# Tuning a nanobody against a Geobacillus heme-degrading monooxygenase

The target was a heme-degrading monooxygenase from Geobacillus, or possibly one domain of it. The site combined helices, beta strands and a loop, with hydrophobic side chains lying among charged ones.

Target sequence: MTAMYLVANEIRVKKGFASQLVKRFEERKGIEKAPGFVRLDILVNEQPNNYDEVRVCTMWETKDAFIGWTKSEAFRKAHDQRGKAPLDYVLGNQMYAYEVALTFGG

Starting nanobody: QVQLQESGGGLVQAGGSLRLSCAASGSIGNIIAMGWYRQAPGKQREFVAISFFFYTSYAGSVKGRFTISRDNAKNTVYLQMNSLEPEDTAVYYCNVVTLFGIYWGQGTQVTVSA

Computed backbone of the complex, before any changes:
Amino acid sequence: MTAMYLVANEIRVKKGFASQLVKRFEERKGIEKAPGFVRLDILVNEQPNNYDEVRVCTMWETKDAFIGWTKSEAFRKAHDQRGKAPLDYVLGNQMYAYEVALTFGG
Amino acid sequence: QVQLQESGGGLVQAGGSLRLSCAASGSIGNIIAMGWYRQAPGKQREFVAISFFFYTSYAGSVKGRFTISRDNAKNTVYLQMNSLEPEDTAVYYCNVVTLFGIYWGQGTQVTVSA
Repeated sequence: MTAMYLVANEIRVKKGFASQLVKRFEERKGIEKAPGFVRLDILVNEQPNNYDEVRVCTMWETKDAFIGWTKSEAFRKAHDQRGKAPLDYVLGNQMYAYEVALTFGG
Repeated sequence: QVQLQESGGGLVQAGGSLRLSCAASGSIGNIIAMGWYRQAPGKQREFVAISFFFYTSYAGSVKGRFTISRDNAKNTVYLQMNSLEPEDTAVYYCNVVTLFGIYWGQGTQVTVSA
């Protein structure tokens, strides 16, 4: 069985700004139509004292599906910030990629 | 503001090689992806190669002949172009994706003569 693939972008934002970043993903369209797309989860962790964490997790049927998306027009549009409010509250980010070893529940 | 500085284009005979480079500077933060696209006269811009932090991918027409690589310390992406053919003639554009936006270079001309 070909492993599913999860790509996560861990984004740190100024304390109190997680909801503003989450709202930017509500306005985003197109990834849900990408071949092999399974799910997008936007996770919020507000426990740290000095920042909020927003983690953008995408799940794909295969690694090749994710790669195909990164080459697509939809990927470009998802990262197009023209005409949108500045992301001056972002402190930094780190990307992670995983082969999904086990999954249960769905 | 992100600035992209492309170089390495030019005229080469078929079968020859060129190496393109693109340096990113300015308010770039963490770069998500760097890549190359090209546009021949009268055609739509097409994907050539992309470097994500843990993989690379190529258009079928250039696979095996072109190699993308990155120097993360210099925020620079390279495209090594071998076994060039006249149909590789195009303006080659650097593309950089960050959390702050997507950025395009001004392009560098590659011309492959028969």

All complexes were modeled, so structures and binding outcomes alike were predictions, not measurements. Numbering is sequential along each chain and follows no antibody scheme.

Initially, the binder's aromatic CDR2 lay against target Phe66, Thr70 and Met95, while CDR3 reached Ile11, Arg76, His79 and Leu87. Each trial modified the best design so far, called the parent sequence. All substitutions were in the binder.

## CDR2 and CDR3 along the helices and strands

Trial 1 combined Ser57Phe with Leu99Ser, and predicted binding was far weaker. Binder Ser57 had only grazed target Ile67 and Lys71, while Leu99 had rested against target Ile11 and Asn93. The variant could not be placed reliably, so lost hydrophobic contact and added bulk both remained possible causes.

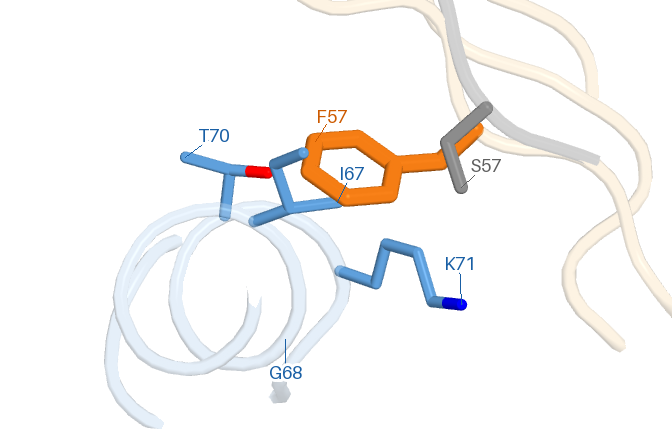
Ser57Phe laid onto the earlier pose, with the old side chain gray, the new one orange, and target residues including Ile67 and Lys71 blue. Only one of the repeated predictions is pictured each time, with dashes for its possible hydrogen bonds; some don't hold up in repeat predictions, and the text doesn't count them.

In trial 2, Ile32Leu, Phe53Ile and Ser57Glu left predicted binding essentially unchanged. Binder positions 32 and 53 still met target Met95, contact with target Tyr96 passed from position 53 to Phe54, and Glu57 reached target Ile67 and Lys71 more fully. The hydrophobic swaps seemed tolerable, but the parent sequence stayed.

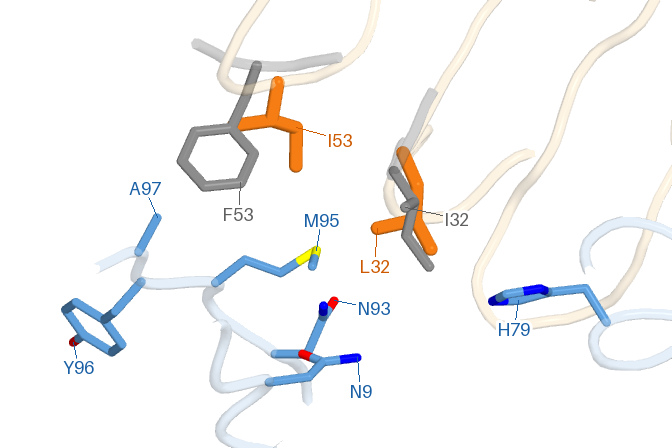
Ile32Leu and Phe53Ile near target Asn93, Met95 and Tyr96.

Tyr55Leu and Ile102Asn strengthened predicted binding in trial 3, and both were kept. Binder Leu55 retained target Phe66 but gave up Ile67 and Thr70, including a hydrogen bond to the latter. Binder Asn102 touched target Arg76 and Asp80 as isoleucine had, and an amide plausibly suited those charged neighbors better. Binder Phe100 also gained contact with target Arg24 and a backbone hydrogen bond to Gln81. Neither substitution was tested alone.

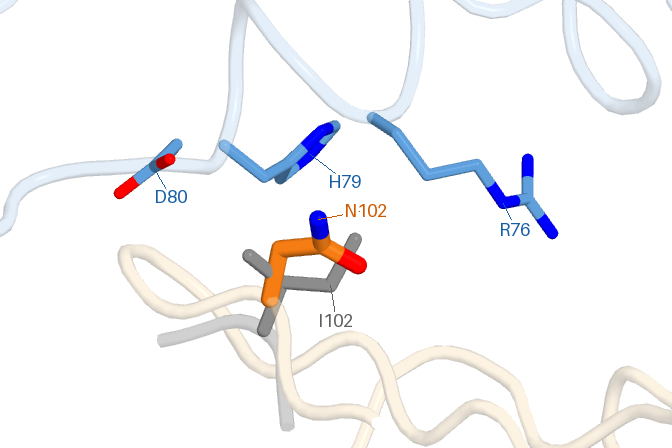
Ile102Asn beside target Arg76, His79 and Asp80.

Trial 4 tried Asn102Asp, which weakened predicted binding. The aspartate stayed against target Arg76 but left Asp80, suggesting repulsion between the carboxylates. Binder Phe100 also lost target Leu21 and Arg24, and framework Tyr37 lost its hydrogen bond to the backbone of target Lys71.

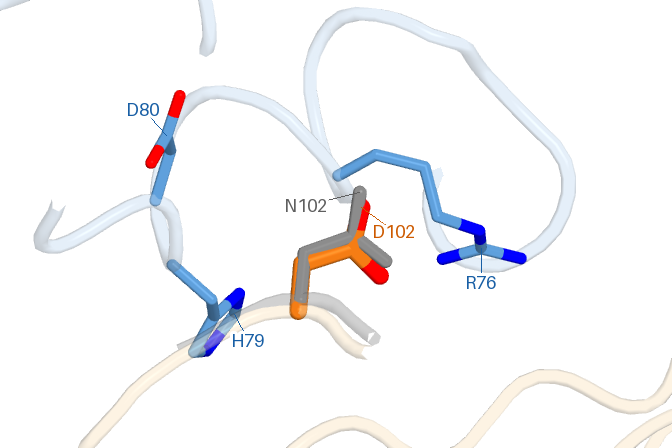
Asn102Asp with target Arg76, His79 and Asp80.

With Phe52Leu in trial 5, predicted binding became stronger, and the substitution entered the parent sequence. Leucine kept target Phe66 and Thr70 while releasing Phe75 and Met95, and binder Leu55 reached target Ile67. Binder Phe100 lost its Arg24 contact and Gln81 hydrogen bond on the target. A smaller residue may have let CDR2 settle more comfortably, but the contacts alone did not explain the gain.

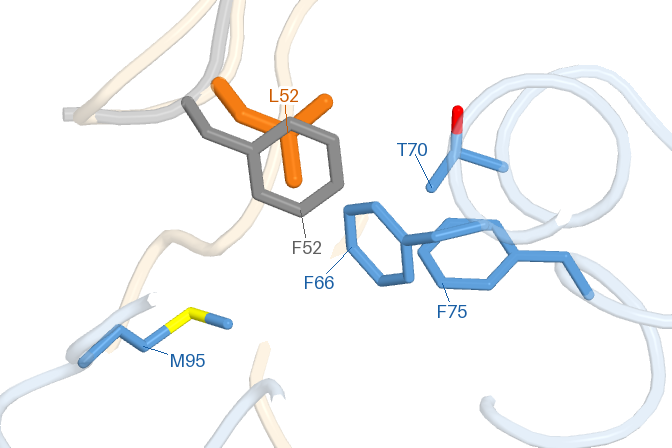
Phe52Leu among target Phe66, Thr70, Phe75 and Met95.

Trial 6 paired the reversion Leu52Phe with Leu99Arg and gave far weaker predicted binding, with no dependable model of the complex. Because the previous parent sequence had carried Phe52, Arg99 was the only new feature. Binder Leu99 had lain against target Ile11, probably a poor place for a long, charged side chain.

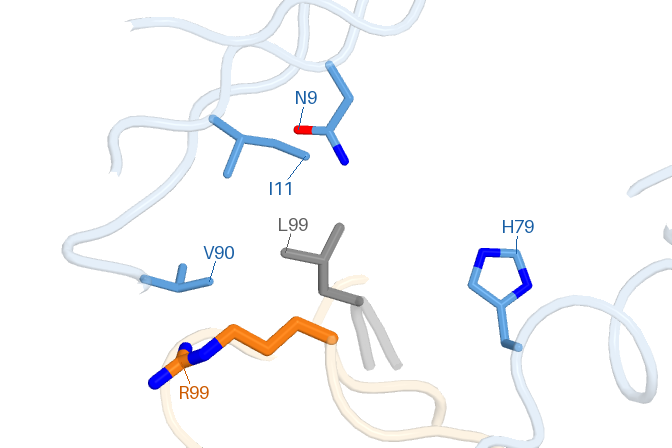
Leu99Arg laid onto the earlier pose, near target Asn9, Ile11, His79 and Val90.

## Around target Lys71, Phe75 and Arg76

Ala33Thr, in trial 7, made no appreciable difference to predicted binding and was set aside. This CDR1 alanine had lacked a steady partner, whereas threonine reached target Phe75. Binder Leu55 meanwhile lost target Phe66, perhaps offsetting the addition.

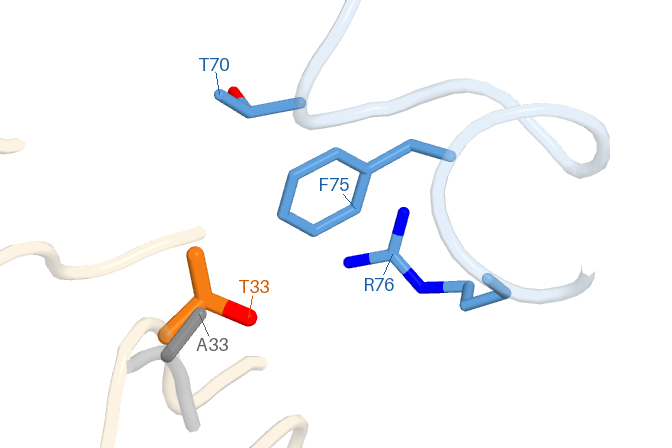
Ala33Thr near target Thr70, Phe75 and Arg76.

After Phe53Lys and Asn95Ser in trial 8, predicted binding was about the same, and neither was retained. Binder position 53 only skimmed the target strand around Met95 with either side chain. In CDR3, Ser95 preserved asparagine's hydrogen bond to target Arg76 with less packing, suggesting that another small polar residue could serve there.

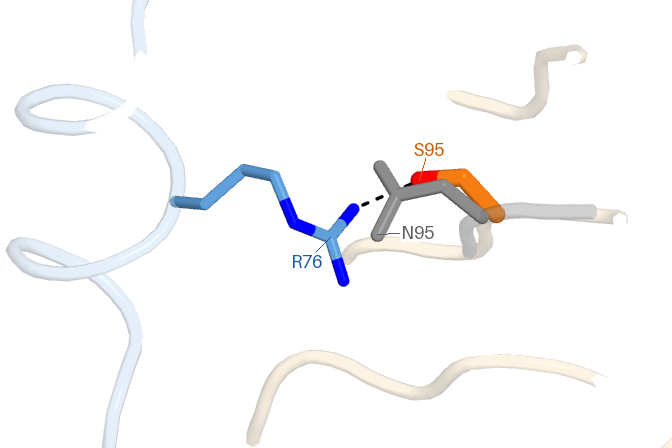
Asn95Ser next to target Arg76.

Trial 9 introduced Gly101Tyr and Asn102Arg; predicted binding was much weaker. Binder Tyr101 kept the backbone hydrogen bond to target His79 and added bonds to the backbone of Lys84 and Ala85. However, binder Arg102 put a positive charge beside target Arg76, which lost its hydrogen bond to binder Asn95. Repulsion was a plausible cause, although the tyrosine could not be cleared.

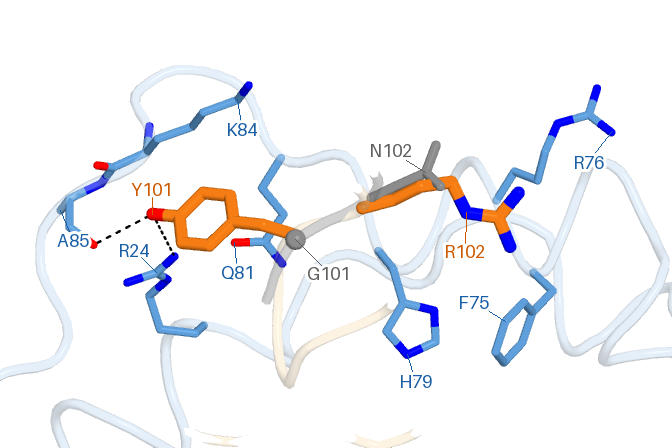
Gly101Tyr and Asn102Arg with target Arg76, His79, Lys84 and Ala85.

Ile32His and Asn102Tyr made predicted binding far weaker in trial 10. Both kept the old packing and added hydrogen bonds, His32 to target Asn9, His79 and Asn93, and Tyr102 to target Arg82. Yet binder Phe100 lost target Leu21, Phe25 and Gln81 and met Val90 instead. The new bonds may not have repaid that rearrangement or the cost of removing water from polar groups.

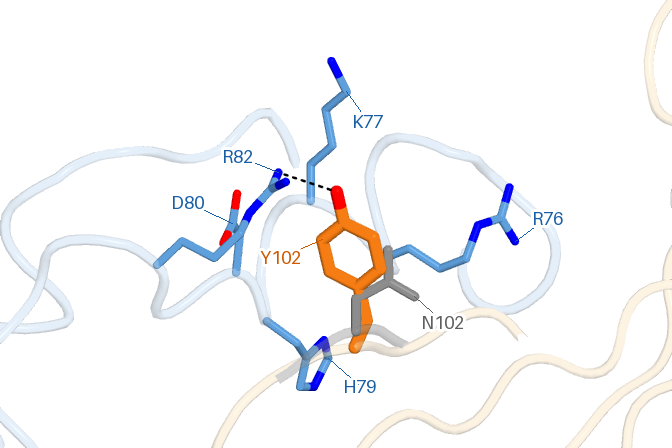
Asn102Tyr near target Arg76, Asp80 and Arg82.

Trial 11 brought together Ala33Thr, Phe53Pro and Ser57Asp, and predicted binding was stronger. All three were carried forward. Binder Thr33 again met target Phe75, and Pro53 shed a marginal contact with target Met95. Binder Asp57 replaced serine's hydrogen bond to target Lys71 with a salt bridge and leaned against Ile67. Since Ala33Thr alone had been neutral, the charge pair was an attractive explanation, though proline might also have stiffened CDR2.

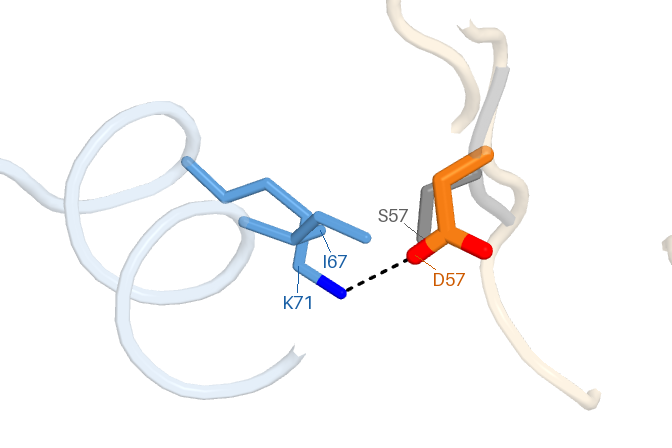
Ser57Asp beside target Ile67 and Lys71.

In trial 12, Ile50Gln with Asn95Asp left predicted binding level, so the parent sequence stood. Binder Gln50 exchanged packing for a hydrogen bond to target Thr70, and Asp95 turned a contact with target Arg76 into a salt bridge. Framework Tyr37 lost its bonds to target Lys71 and Arg76, so the new interactions apparently just replaced old ones.

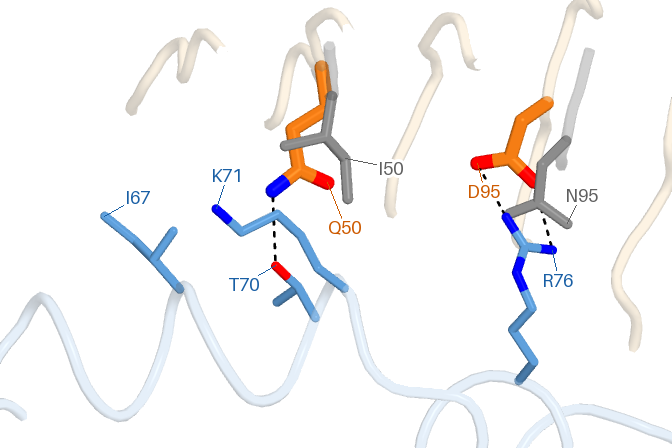
Ile50Gln and Asn95Asp with target Thr70, Lys71 and Arg76.

## The Phe66 patch and the loop beyond His79 on the target

Phe54Trp, Phe100Met and Gly101Thr produced similar predicted binding in trial 13 and were not adopted. Binder Trp54 covered target Val7, Phe66, Met95 and Ala97 as phenylalanine had, adding a hydrogen bond to Tyr5. Binder Met100 kept target Leu87 but traded Leu21 and Phe25 for Arg24, Gln81 and Lys84, while Thr101 preserved the backbone bond to target His79. Both phenylalanine sites seemed able to take other large hydrophobic residues.

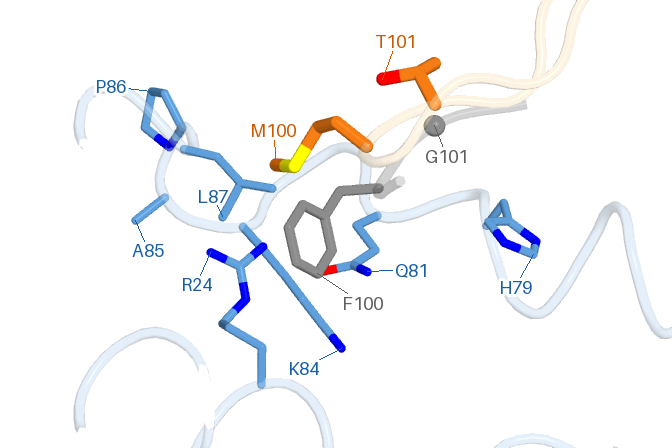
Phe100Met and Gly101Thr near target Arg24, His79, Gln81 and Leu87.

Trial 14 tested Phe54Leu and Asn95Tyr, and predicted binding weakened sharply. Binder Leu54 held on to target Ala97 but no longer reached Val7, Phe66 or Met95. Binder Tyr95 still touched target Arg76, while binder Tyr37 and Asn102 stopped packing against it. Either an underfilled hydrophobic patch or crowding around the arginine could have been responsible.

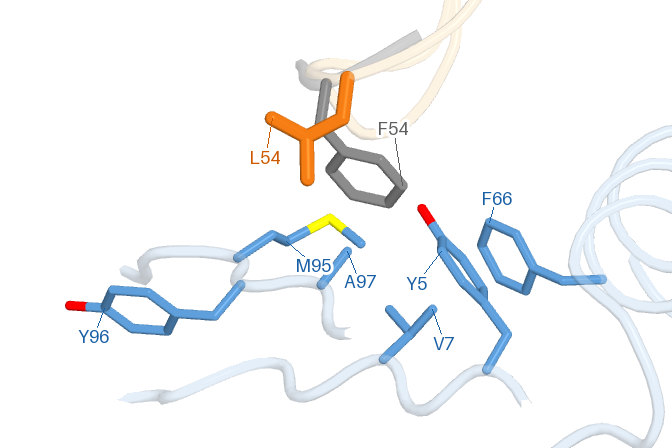
Phe54Leu among target Val7, Phe66, Met95 and Ala97.

With Ile32Gln and Phe54Met in trial 15, predicted binding hardly moved, and the parent sequence was retained. Binder Gln32 kept target Met95 and added hydrogen bonds to Asn9 and His79. Binder Met54 lost target Val7 and Phe66 but, unlike leucine, held both Met95 and Ala97. Its longer reach may have sufficed, or the glutamine may have compensated.

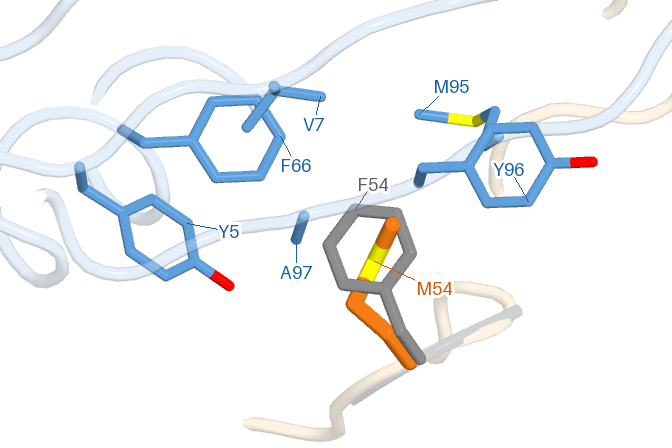
Phe54Met with target Val7, Phe66, Met95 and Ala97.

Gly29Phe and Gly101Gln yielded stronger predicted binding in trial 16, and both joined the parent sequence. Binder position 29 had no stable target contact before or after, and Gln101 kept glycine's backbone bond to target His79. Neighboring Phe100 regained its backbone bond to target Gln81. Replacing flexible glycines may have steadied the loops, but neither new side chain made a contact that explained the result.

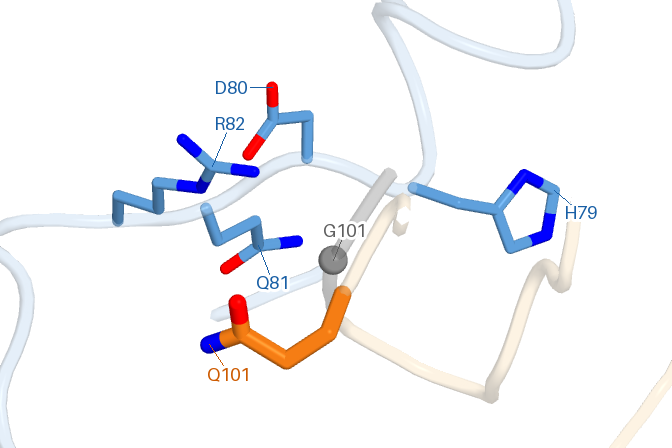
Gly101Gln alongside target His79, Asp80, Gln81 and Arg82.

In trial 17, Leu55Phe and Tyr58Glu weakened predicted binding. Binder Phe55 touched target Phe66 and Ile67 just as leucine had, and position 58 remained without a steady partner. Binder Asp57 stopped packing against target Ile67, as did binder Asn95 against target Arg76. The ring may have crowded its neighbors, consistent with trial 3, though position 55 never changed alone.

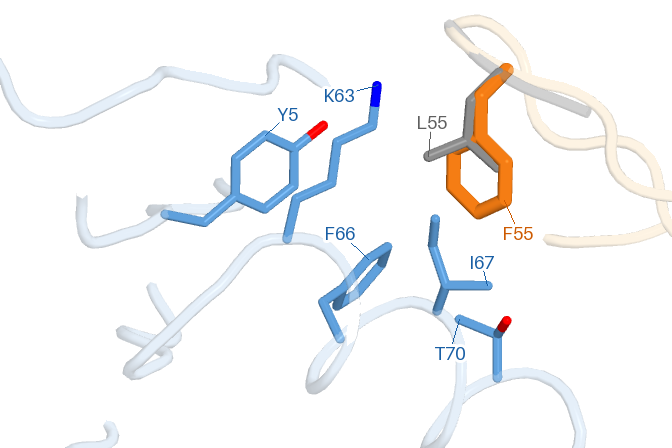
Leu55Phe near target Lys63, Phe66, Ile67 and Thr70.

Trial 18 combined Ile31Gly and Phe100Tyr, and predicted binding came out weaker. Binder Tyr100 reproduced phenylalanine's contacts, including target Leu21, Phe25 and Leu87. Binder Gly31 lost a faint contact with target Asn93, and adjacent Asn30 lost its hydrogen bond to that residue. A looser CDR1 or a hydroxyl in hydrophobic surroundings could have accounted for the decline.

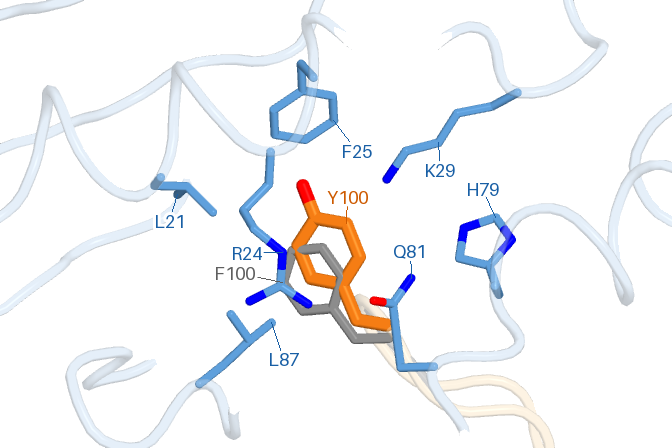
Phe100Tyr among target Leu21, Arg24, Phe25, Gln81 and Leu87.

## The interface as a whole

The best design came from trial 16, with far stronger predicted binding than the start. It carried Gly29Phe, Ala33Thr, Phe52Leu, Phe53Pro, Tyr55Leu, Ser57Asp, Gly101Gln and Ile102Asn.

Final sequence: QVQLQESGGGLVQAGGSLRLSCAASGSIFNIITMGWYRQAPGKQREFVAISLPFLTDYAGSVKGRFTISRDNAKNTVYLQMNSLEPEDTAVYYCNVVTLFQNYWGQGTQVTVSA

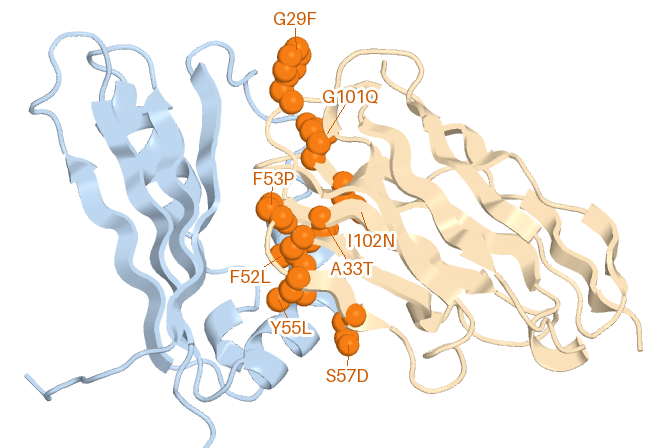
The final complex, with the target pale blue, the binder pale orange and side chains that differ from the start as orange spheres.

The predictions favored hydrophobic side chains sized to their sites. Around target Phe66, that meant leucine at binder positions 52 and 55 and a large residue such as phenylalanine at 54. In CDR3, it meant Leu99 against target Ile11 and Phe100 against target Leu21, Phe25 and Leu87, supported by backbone hydrogen bonds to target His79 and Gln81.

Near the target's charges, the favored design placed Asp57 opposite target Lys71, a small polar residue at binder position 95 beside target Arg76, and neutral Asn102 between target Arg76 and Asp80. Binder position 53 accepted varied chemistry.

The clearest things to avoid were arginine at binder position 99 and aspartate at 102. Serine at 99, arginine or tyrosine at 102, leucine at 54 and tyrosine at 95 were also suspect, though each was tested only in combination. Extra hydrogen bonds did not reliably strengthen predicted binding when existing packing was lost along the way.